The target is the ThiamineS protein from Dethiobacter alkaliphilus.

Target sequence: MSEMQAVEIRCFGKLRRVHDERQWPVPYYYTIKKECSAAELVQMLNLSEEEVEAVFINGNVTALEKGRIKPGDRVGIIPFGTPGAVRLLLGIKQPQKE

Starting nanobody, numbered sequentially along the chain: EVQLVESGGGLVRAGGSLRLSCAASLRTVTEYIIAMGWFRQDPGKEREFVAAISWTGNYTSYPDSVKGRFTISKDNARNAVYLQMNNLKPEDTAVYYCAVLLDDLDIGGGFIYWGQGTQVTVSS

Predicted complex (target, then binder):
């Protein structure tokens, strides 16, 4: 049984620079006290919602405004401009555009 | 490193069916499958997406060209994915590639690994 309250964070694609620039390990473990939305997590991590197309939570892709993240979850931060094959395997059907 | 073993290709008449299989051999405990899928490529043409399935939640995705004819399924215990191809047409002739998107806890991020491909030929 884990007592960890950390969310496991991986930034994909061009957002991987965040790990390098901030000297975050991959994955980065970020503590949250309680469940939050994916949008809230993105803001708490000081990432721009305009750069994030979707999140991958415990193997499931979801929209930023609909994702619910609990302590202990594994989260991938997926940018706009993600390579086509990756997006297609993740189930992102439409290219990013308004 | 990850290895993908594909099988099930072959020659079939138009209107026929084939079932492709692909098993992923993960070599480390830090590797986790995020999704698996199938792509295909004719000589001289662009690689085309065929099907994807998430590793949890059973979300599936298909382009219009195969929707209703092809079905992707999985066996999580065997790290395997299957593509049932029905009502095959000559334009489905291609090399079919299995793909896996992995999450590696040690090196991070998503990585795609590709199989060697299996030929599917649909004759009229």
């Amino acid at each position: 049984m884990s007592e960890m309250q950390a969310v496991e964070i991986r930034c994909f694609g061009k957002l991987r620079r965040v790990h390098d620039e901030r000297q975050w390990p991959v994955p980065y473990y970020y503590t949250i006290k309680k469940e939050c939305s994916a949008a809230e997590l993105v803001q708490m991590l000081n990432l721009s919602e305009e750069e994030v197309e979707a999140v991958f939570i415990n193997g499931n892709v979801t929209a930023l405004e609909k994702g619910r993240i609990k302590p202990g979850d594994r989260v991938g931060i997926i940018p706009f401009g993600t390579p086509g094959a990756v997006r297609l395997l993740l189930g992102i059907k439409q290219p990013q555009k308004e | 490193e990850v290895q993908l073993v594909e099988s099930g290709g072959g020659l079939v008449r138009a209107g026929g069916s084939l079932r492709l299989s692909c098993a992923a051999s993960l070599r480390t405990v830090t590797e986790y499958i995020i999704a698996m899928g199938w792509f295909r490529q004719d000589p001289g043409k662009e690689r085309e997406f065929v099907a994807a399935i998430s590793w949890t939640g059973n979300y599936t995705s298909y382009p219009d060209s195969v929707k209703g004819r092809f079905t992707i399924s999985k066996d999580n215990a065997r790290n395997a994915v299957y593509l049932q191809m029905n009502n095959l047409k000559p334009e489905d002739t291609a090399v079919y590639y299995c793909a896996v998107l992995l999450d590696d806890l040690d090196i991070g991020g998503g990585f795609i690994y590709w199989g060697q491909g299996t030929q599917v030929t649909v004759s009229s």

Every structure and binding outcome here is computed, not measured.

## Variant 1: position 34

Problem: The binder's Ile34, in CDR1, packs against target Phe12 and Phe56. What does leucine in its place do to predicted affinity?

Solution: It leaves it about unchanged, and the swap is dropped. Leucine, equally large and greasy, reaches both rings.

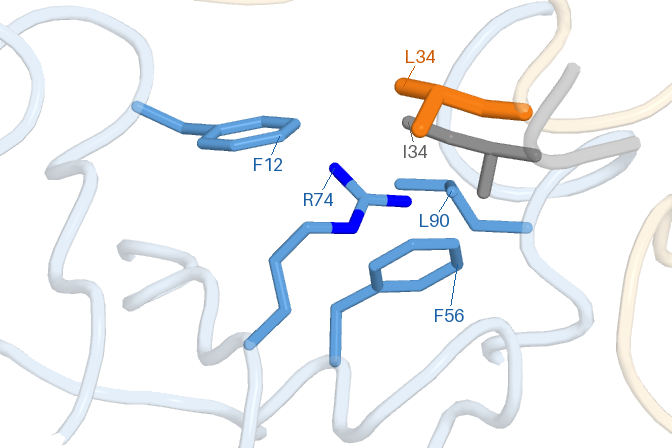
Leucine in place of Ile34 near target Phe12 and Phe56, with the old side chain gray, the new orange and target residues blue. Only one of the repeated predictions is pictured each time, with dashes for its possible hydrogen bonds; only those that persist from model to model count as bonds in the text.

## Variant 2: position 110

Problem: Gly110, in CDR3, grazes target Phe12. With threonine there, how well is the binder predicted to bind?

Solution: Better, and this becomes the working design. Threonine only brushes target Phe12, Gly13 and Arg16, so the benefit may be indirect: binder Asp103 gains a salt bridge to Arg16, and CDR2 rearranges its hydrogen bonds.

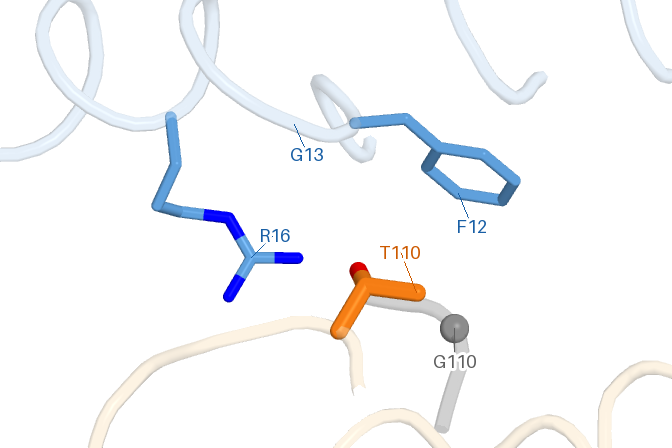
Threonine in place of Gly110, near target Phe12, Gly13 and Arg16.

## Variant 3: positions 56, 105 and 108

Problem: Glutamate replaces both CDR2's Thr56, which hydrogen-bonds to target Arg74, and CDR3's Leu105, which rests on target Val26. Tyrosine replaces Gly108, which skims target Arg16. Does predicted binding change at all?

Solution: Yes, it strengthens, and all three are kept. Glu56 forms a salt bridge with Arg74, while Glu105 and Tyr108 make only light contact. Charge pairing plausibly helps, but no swap is tested alone.

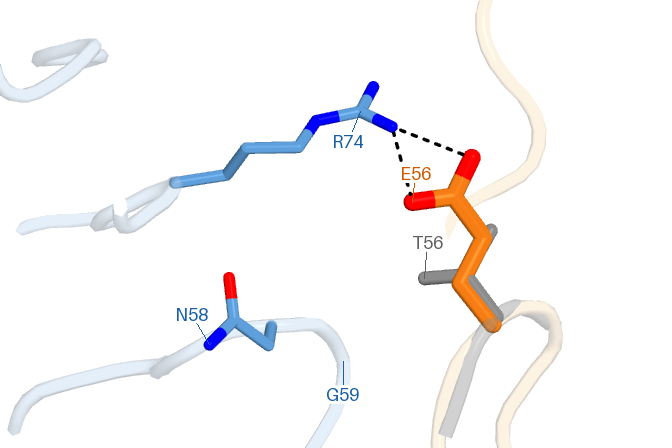
Glutamate in place of Thr56, near target Asn58, Gly59 and Arg74.

## Variant 4: position 54

Problem: Ser54, in CDR2, lightly touches target Gly59 and Asn60. What does threonine in its place do to predicted affinity?

Solution: It lowers it, so serine stays. Threonine packs against target Phe56, but binder Asn58 loses its backbone hydrogen bond to Asn60. The extra methyl may nudge this loop.

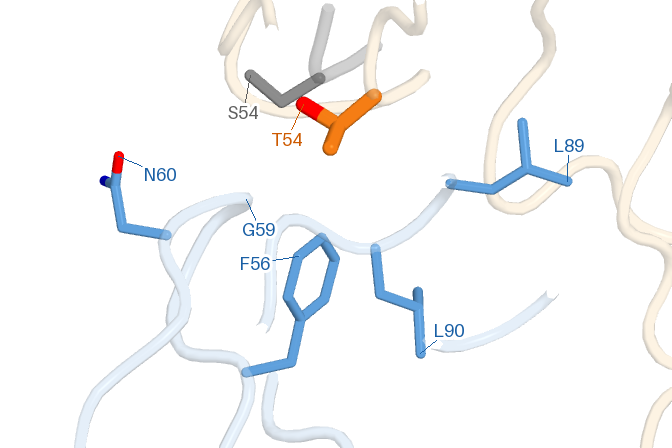
Threonine in place of Ser54, near target Phe56, Gly59 and Asn60.

## Variant 5: positions 57, 59 and 112

Problem: Alanine replaces Gly57, which grazes target residues 58 to 60, and tryptophan replaces Tyr59, which lies against target Gly91. Threonine replaces CDR3's Ile112, which packs on target Ala85, Val86 and Leu89. How well is this variant expected to bind?

Solution: Less well, and it is set aside. Ala57 and Trp59 add contacts, but Thr112 hardly reaches Val86 and Leu89, and binder Asn58 again loses its backbone bond. Poorer coverage of the target's hydrophobic helix is one possible cause.

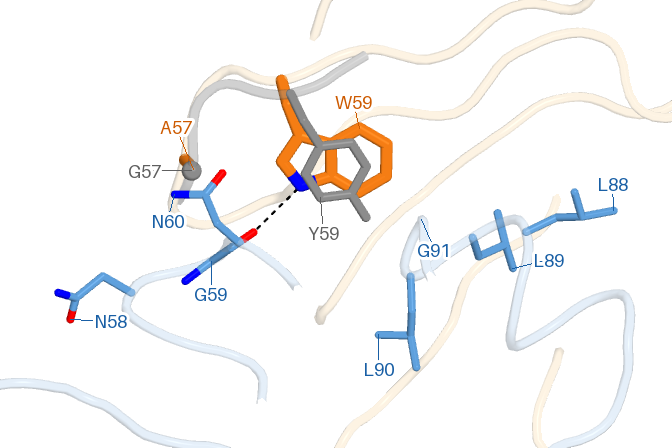
Tryptophan in place of Tyr59 and alanine in place of Gly57, near target Gly59, Asn60, Leu90 and Gly91.

## Variant 6: position 34

Problem: Ile34 still sits against target Phe12 and Phe56. In the current working design, does leucine there affect predicted binding at all?

Solution: Not really, so isoleucine stays. Leucine adds contact with target Leu90, perhaps offset by framework residues Phe39 and Trp114 slipping off target Leu88 and Ala85, respectively.

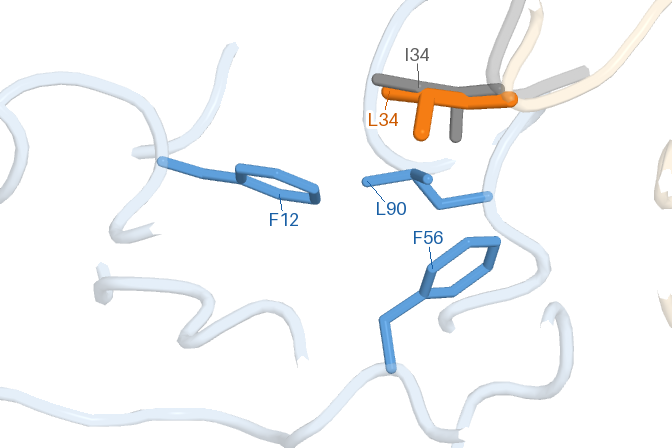
Leucine in place of Ile34, near target Phe12, Phe56 and Leu90.

## Variant 7: positions 32, 34 and 112

Problem: Threonine replaces CDR1's Tyr32, which brushes target Arg10 and Arg74. Glutamate replaces Ile34, against the two target phenylalanines, and valine replaces Ile112, against the helix. What happens to predicted affinity?

Solution: It falls sharply, and the swaps are dropped. The model cannot place the binder reliably. Burying a charge against aromatic rings is the likeliest problem, though the other swaps may contribute.

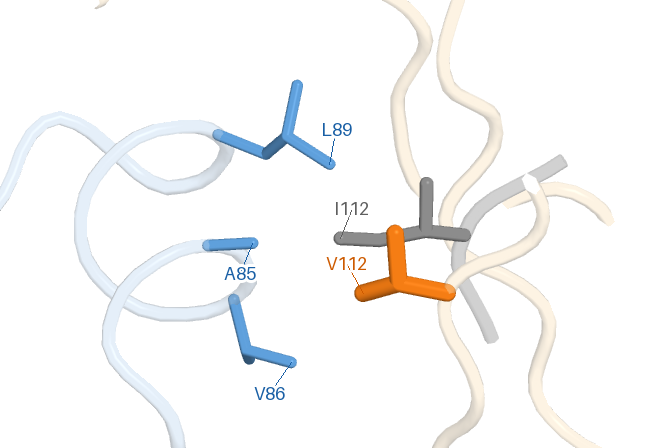
Valine in place of Ile112, near target Ala85, Val86 and Leu89.

## Variant 8: positions 34, 58 and 108

Problem: Leucine replaces Ile34 beside the target phenylalanines. Glycine replaces both binder Asn58, which hydrogen-bonds to target Asn60, and Tyr108, which skims target Arg16. How well is the result predicted to bind?

Solution: Far less well, and nothing is kept. Leu34 holds both rings, but Gly58 has no stable contact, binder Tyr59 leaves target Gly91, and binder Asp103 loses its salt bridge to target Arg10. The added glycines may loosen the loops.

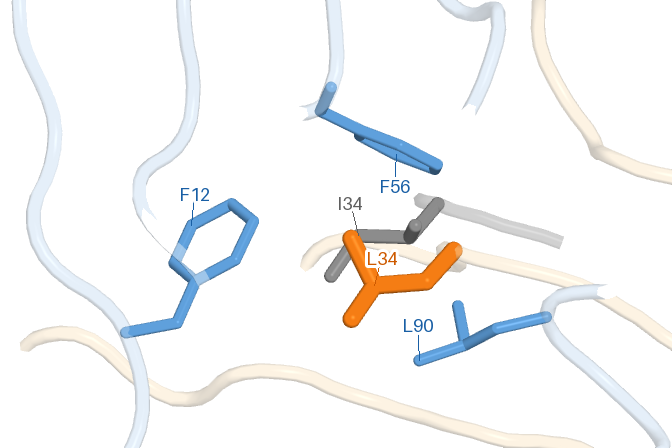
Leucine in place of Ile34, beside target Phe12, Phe56 and Leu90.

## Variant 9: position 109

Problem: Gly109, in CDR3, just reaches target Arg16. Does alanine in its place do anything to predicted binding?

Solution: Yes, it weakens it, so glycine stays. Alanine makes no lasting target contact. So small a loss explains little; the loop may need a backbone shape that glycine allows.

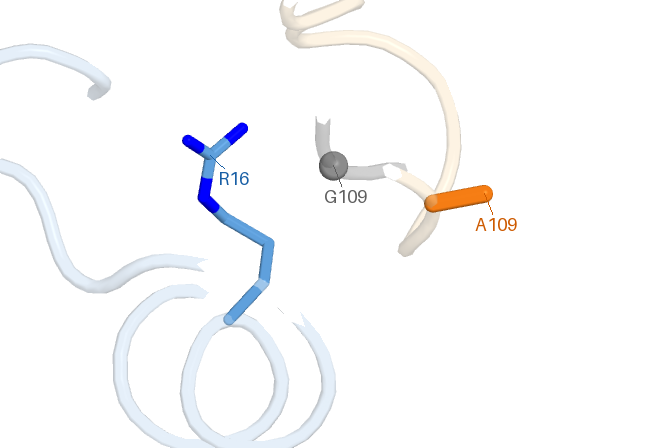
Alanine in place of Gly109, near target Arg16.

## Variant 10: positions 58, 59 and 108

Problem: Glycine replaces binder Asn58, bonded to target Asn60, and Tyr108, beside target Arg16. Serine replaces Tyr59, which rests on target Gly91. What does this do to predicted affinity?

Solution: It lowers it greatly, and the variant is discarded. Gly58 loses touch with the target, although Ser59 hydrogen-bonds to Asn60 and the Gly108 backbone to Arg16. Variant 8 shares both glycines, casting suspicion on them without separating their effects.

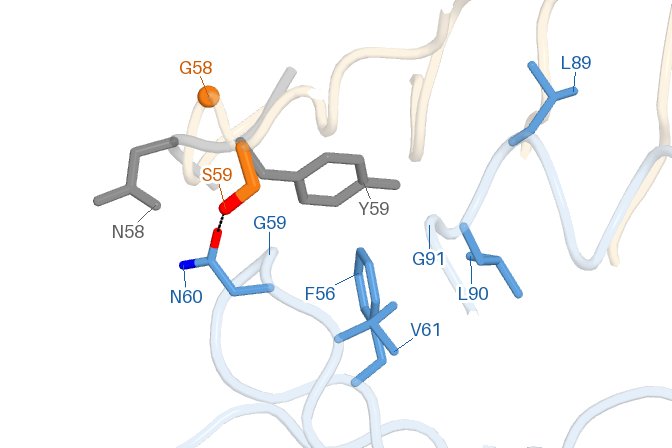
Serine in place of Tyr59 and glycine in place of Asn58, near target Asn60 and Gly91.

## Variant 11: position 52

Problem: Ala52, in CDR2, packs against target Leu89. With tryptophan there, how well is the binder expected to bind?

Solution: Much less well, so alanine stays. Tryptophan still meets Leu89, but the binder shifts, pulling its Ala35 off Leu89 and its Tyr59 off target Gly91. Despite new contacts elsewhere, the ring seems too large for this spot.

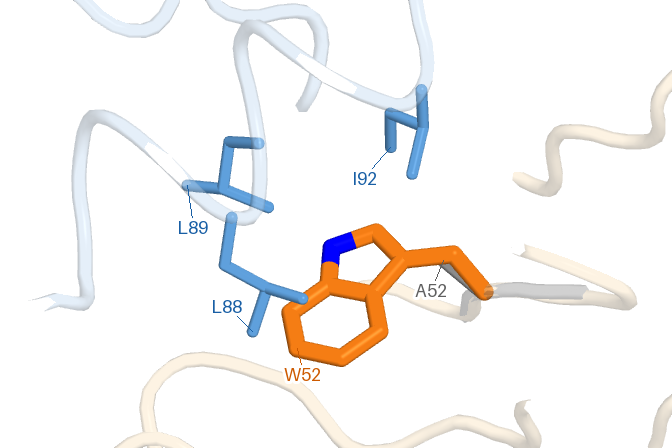
Tryptophan in place of Ala52 near target Leu88 and Leu89, with the earlier binder overlaid on the variant's pose.

## Variant 12: positions 34, 54 and 56

Problem: Aspartate replaces both Ile34, against the target phenylalanines, and Glu56, paired with target Arg74. Glutamine replaces Ser54, which grazes target Gly59 and Asn60. Does predicted binding change?

Solution: Yes, it weakens drastically, and none is kept. No dependable pose emerges. As in variant 7, an acid at position 34 is the leading suspect, though it is not isolated.

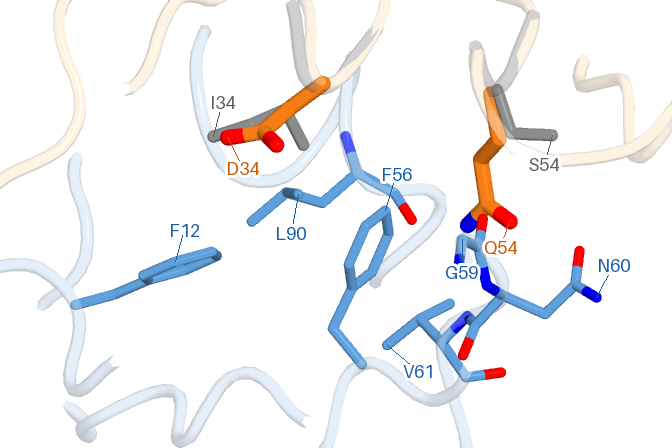
Glutamine in place of Ser54 and aspartate in place of Ile34, overlaid on the earlier pose near target Phe12, Phe56 and Gly59.

## Variant 13: positions 32, 58 and 61

Problem: Isoleucine replaces Tyr32, which brushes target Arg10 and Arg74. Glycine replaces binder Asn58, bonded to target Asn60, and asparagine replaces Ser61, which has no regular contact. What happens to predicted affinity?

Solution: It rises, and all three join the working design. Ile32 packs on Arg10 and Asn61 grazes target Leu88 and Gly91. Gly58 makes no stable contact, yet binder Ser54, Glu56 and Tyr59 settle against target Asn58 or Gly59. No single swap can claim the gain, but tolerance of Gly58 here shifts suspicion in variants 8 and 10 toward losing Tyr108.

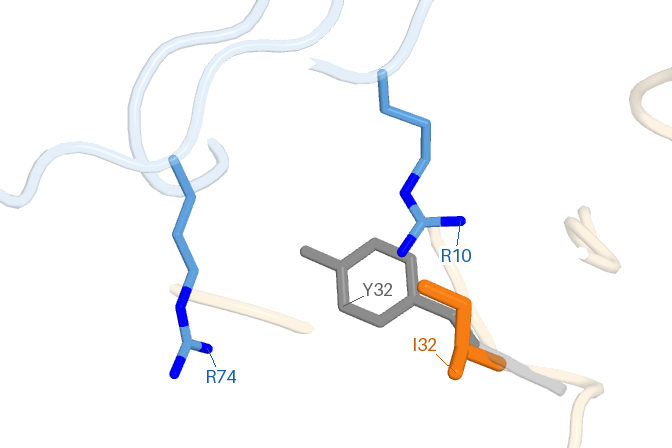
Isoleucine in place of Tyr32, near target Arg10 and Arg74.

## Variant 14: position 110

Problem: Thr110 lightly touches target Phe12 and Gly13. With leucine in its place, how well is the binder predicted to bind?

Solution: Less well, so the swap is dropped. Leucine packs on target Phe12 and Val86, and new contacts form with target Pro95, but binder Asp103 loses its salt bridge to target Arg10, and Phe39 and Ser54 lose packing. The greasy side chain may unsettle the wider fit.

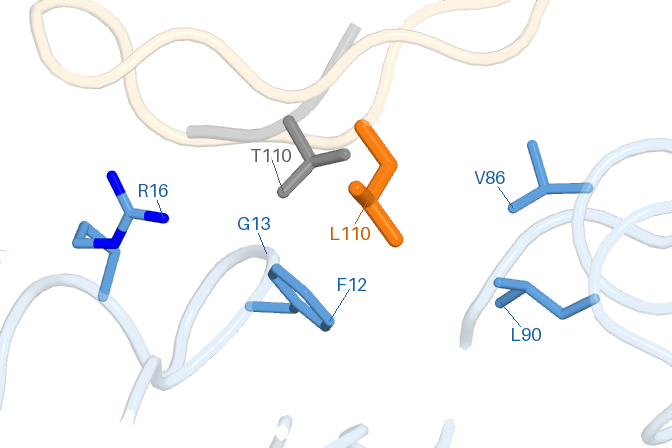
Leucine in place of Thr110, near target Phe12, Gly13 and Val86.

## Variant 15: position 54

Problem: Ser54 now packs against target Gly59 and hydrogen-bonds to its backbone. Does threonine there alter predicted binding at all?

Solution: Not really, and serine stays. Threonine keeps both interactions and adds target Phe56. The binder Asn58 bond it disrupted in variant 4 is already gone, which may explain the tolerance.

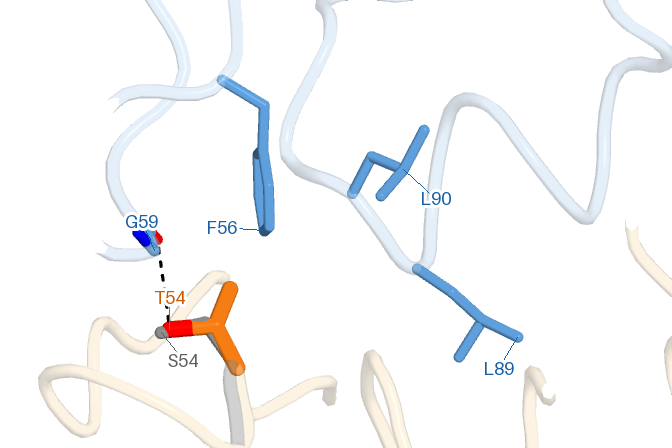
Threonine in place of Ser54, near target Phe56 and Gly59.

## Variant 16: position 34

Problem: Ile34 continues to touch target Phe12 and Phe56. What does leucine there do to this working design's predicted affinity?

Solution: It lowers it steeply, so isoleucine stays. Leucine holds only Phe12, and binder Ser54 and Glu56 lose packing on target Gly59 and Asn58. The refitted CDR2 may depend on isoleucine's shape, making a once neutral swap costly.

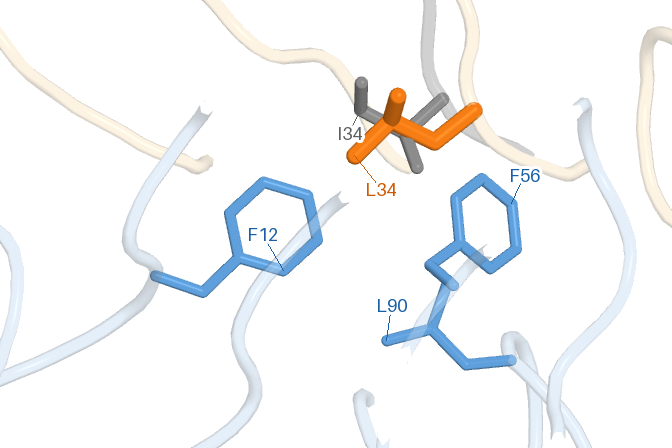
Leucine in place of Ile34, near target Phe12, Phe56 and Leu90.

## Variant 17: position 110

Problem: Thr110 sits at the edge of target Phe12 and Gly13. With glutamine there, how well is the binder expected to bind?

Solution: Better, and the swap is kept. Glutamine packs on Phe12 and hydrogen-bonds to the Gly13 backbone, while binder Glu105 gains a salt bridge to target Arg10. This site seems to suit reach combined with a polar tip, which leucine lacks.

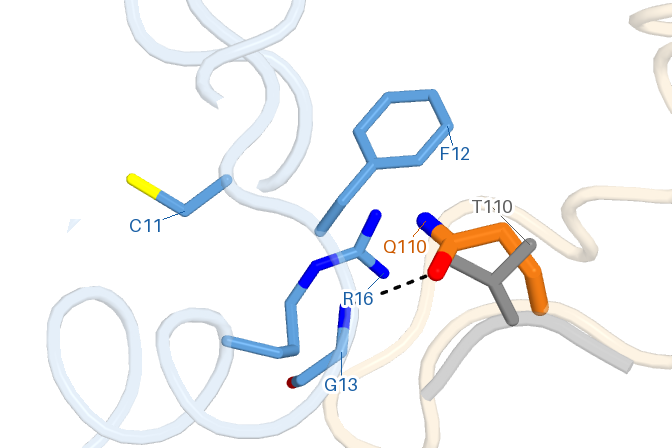
Glutamine in place of Thr110, near target Phe12, Gly13 and Arg16.

## Variant 18: position 54

Problem: Ser54 rests on target Gly59 and hydrogen-bonds to its backbone. Does glycine in its place do anything to predicted binding?

Solution: Yes, it weakens it, so serine stays. Glycine makes no lasting contact, and binder Tyr59 trades target Asn60 for Phe56, Leu89 and Leu90. The missing hydroxyl probably helped anchor CDR2.

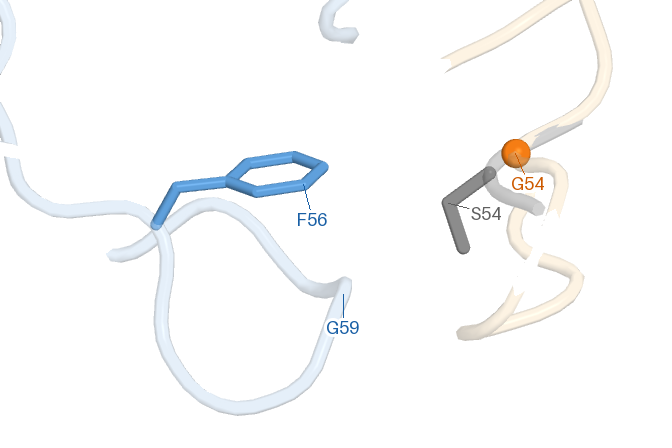
Glycine in place of Ser54, near target Phe56 and Gly59.

## What this target wants

Variant 17 is the best overall, with a confidently modelled interface and far better predicted binding than the start. It carries Ile32, Glu56, Gly58, Asn61, Glu105, Tyr108 and Gln110.

Final sequence: EVQLVESGGGLVRAGGSLRLSCAASLRTVTEIIIAMGWFRQDPGKEREFVAAISWEGGYTNYPDSVKGRFTISKDNARNAVYLQMNNLKPEDTAVYYCAVLLDDEDIYGQFIYWGQGTQVTVSS

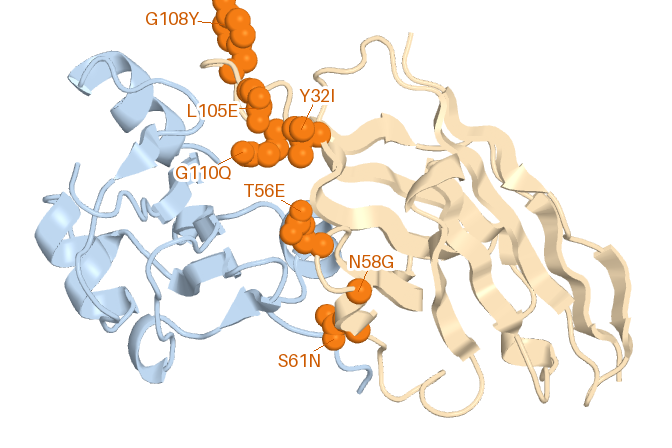
The final complex, with the target pale blue, the binder pale orange and side chains that differ from the start as orange spheres.

The predictions favor hydrophobic cover for the target's helix from Ala85 to Leu90, supplied by binder Ala35, Phe39, Phe49, Ala52, Ala99, Leu101, Ile112 and Trp114, with Ile34 against target Phe12 and Phe56. Around that core, acids meet the target's arginines: binder Glu56 pairs with Arg74, Asp103 with Arg10 and Arg16, and Glu105 with Arg10. A small hydroxyl side chain at binder position 54 and glutamine at 110 suit the target backbone at Gly59 and Gly13, respectively.

The predictions disfavor a bulky ring at binder position 52, leucine at 110, alanine at 109, glycine at 54 and, once CDR2 has settled, leucine at 34. On evidence from combined swaps only, they also argue against an acid at 34, a smaller residue at 112 and losing Tyr108.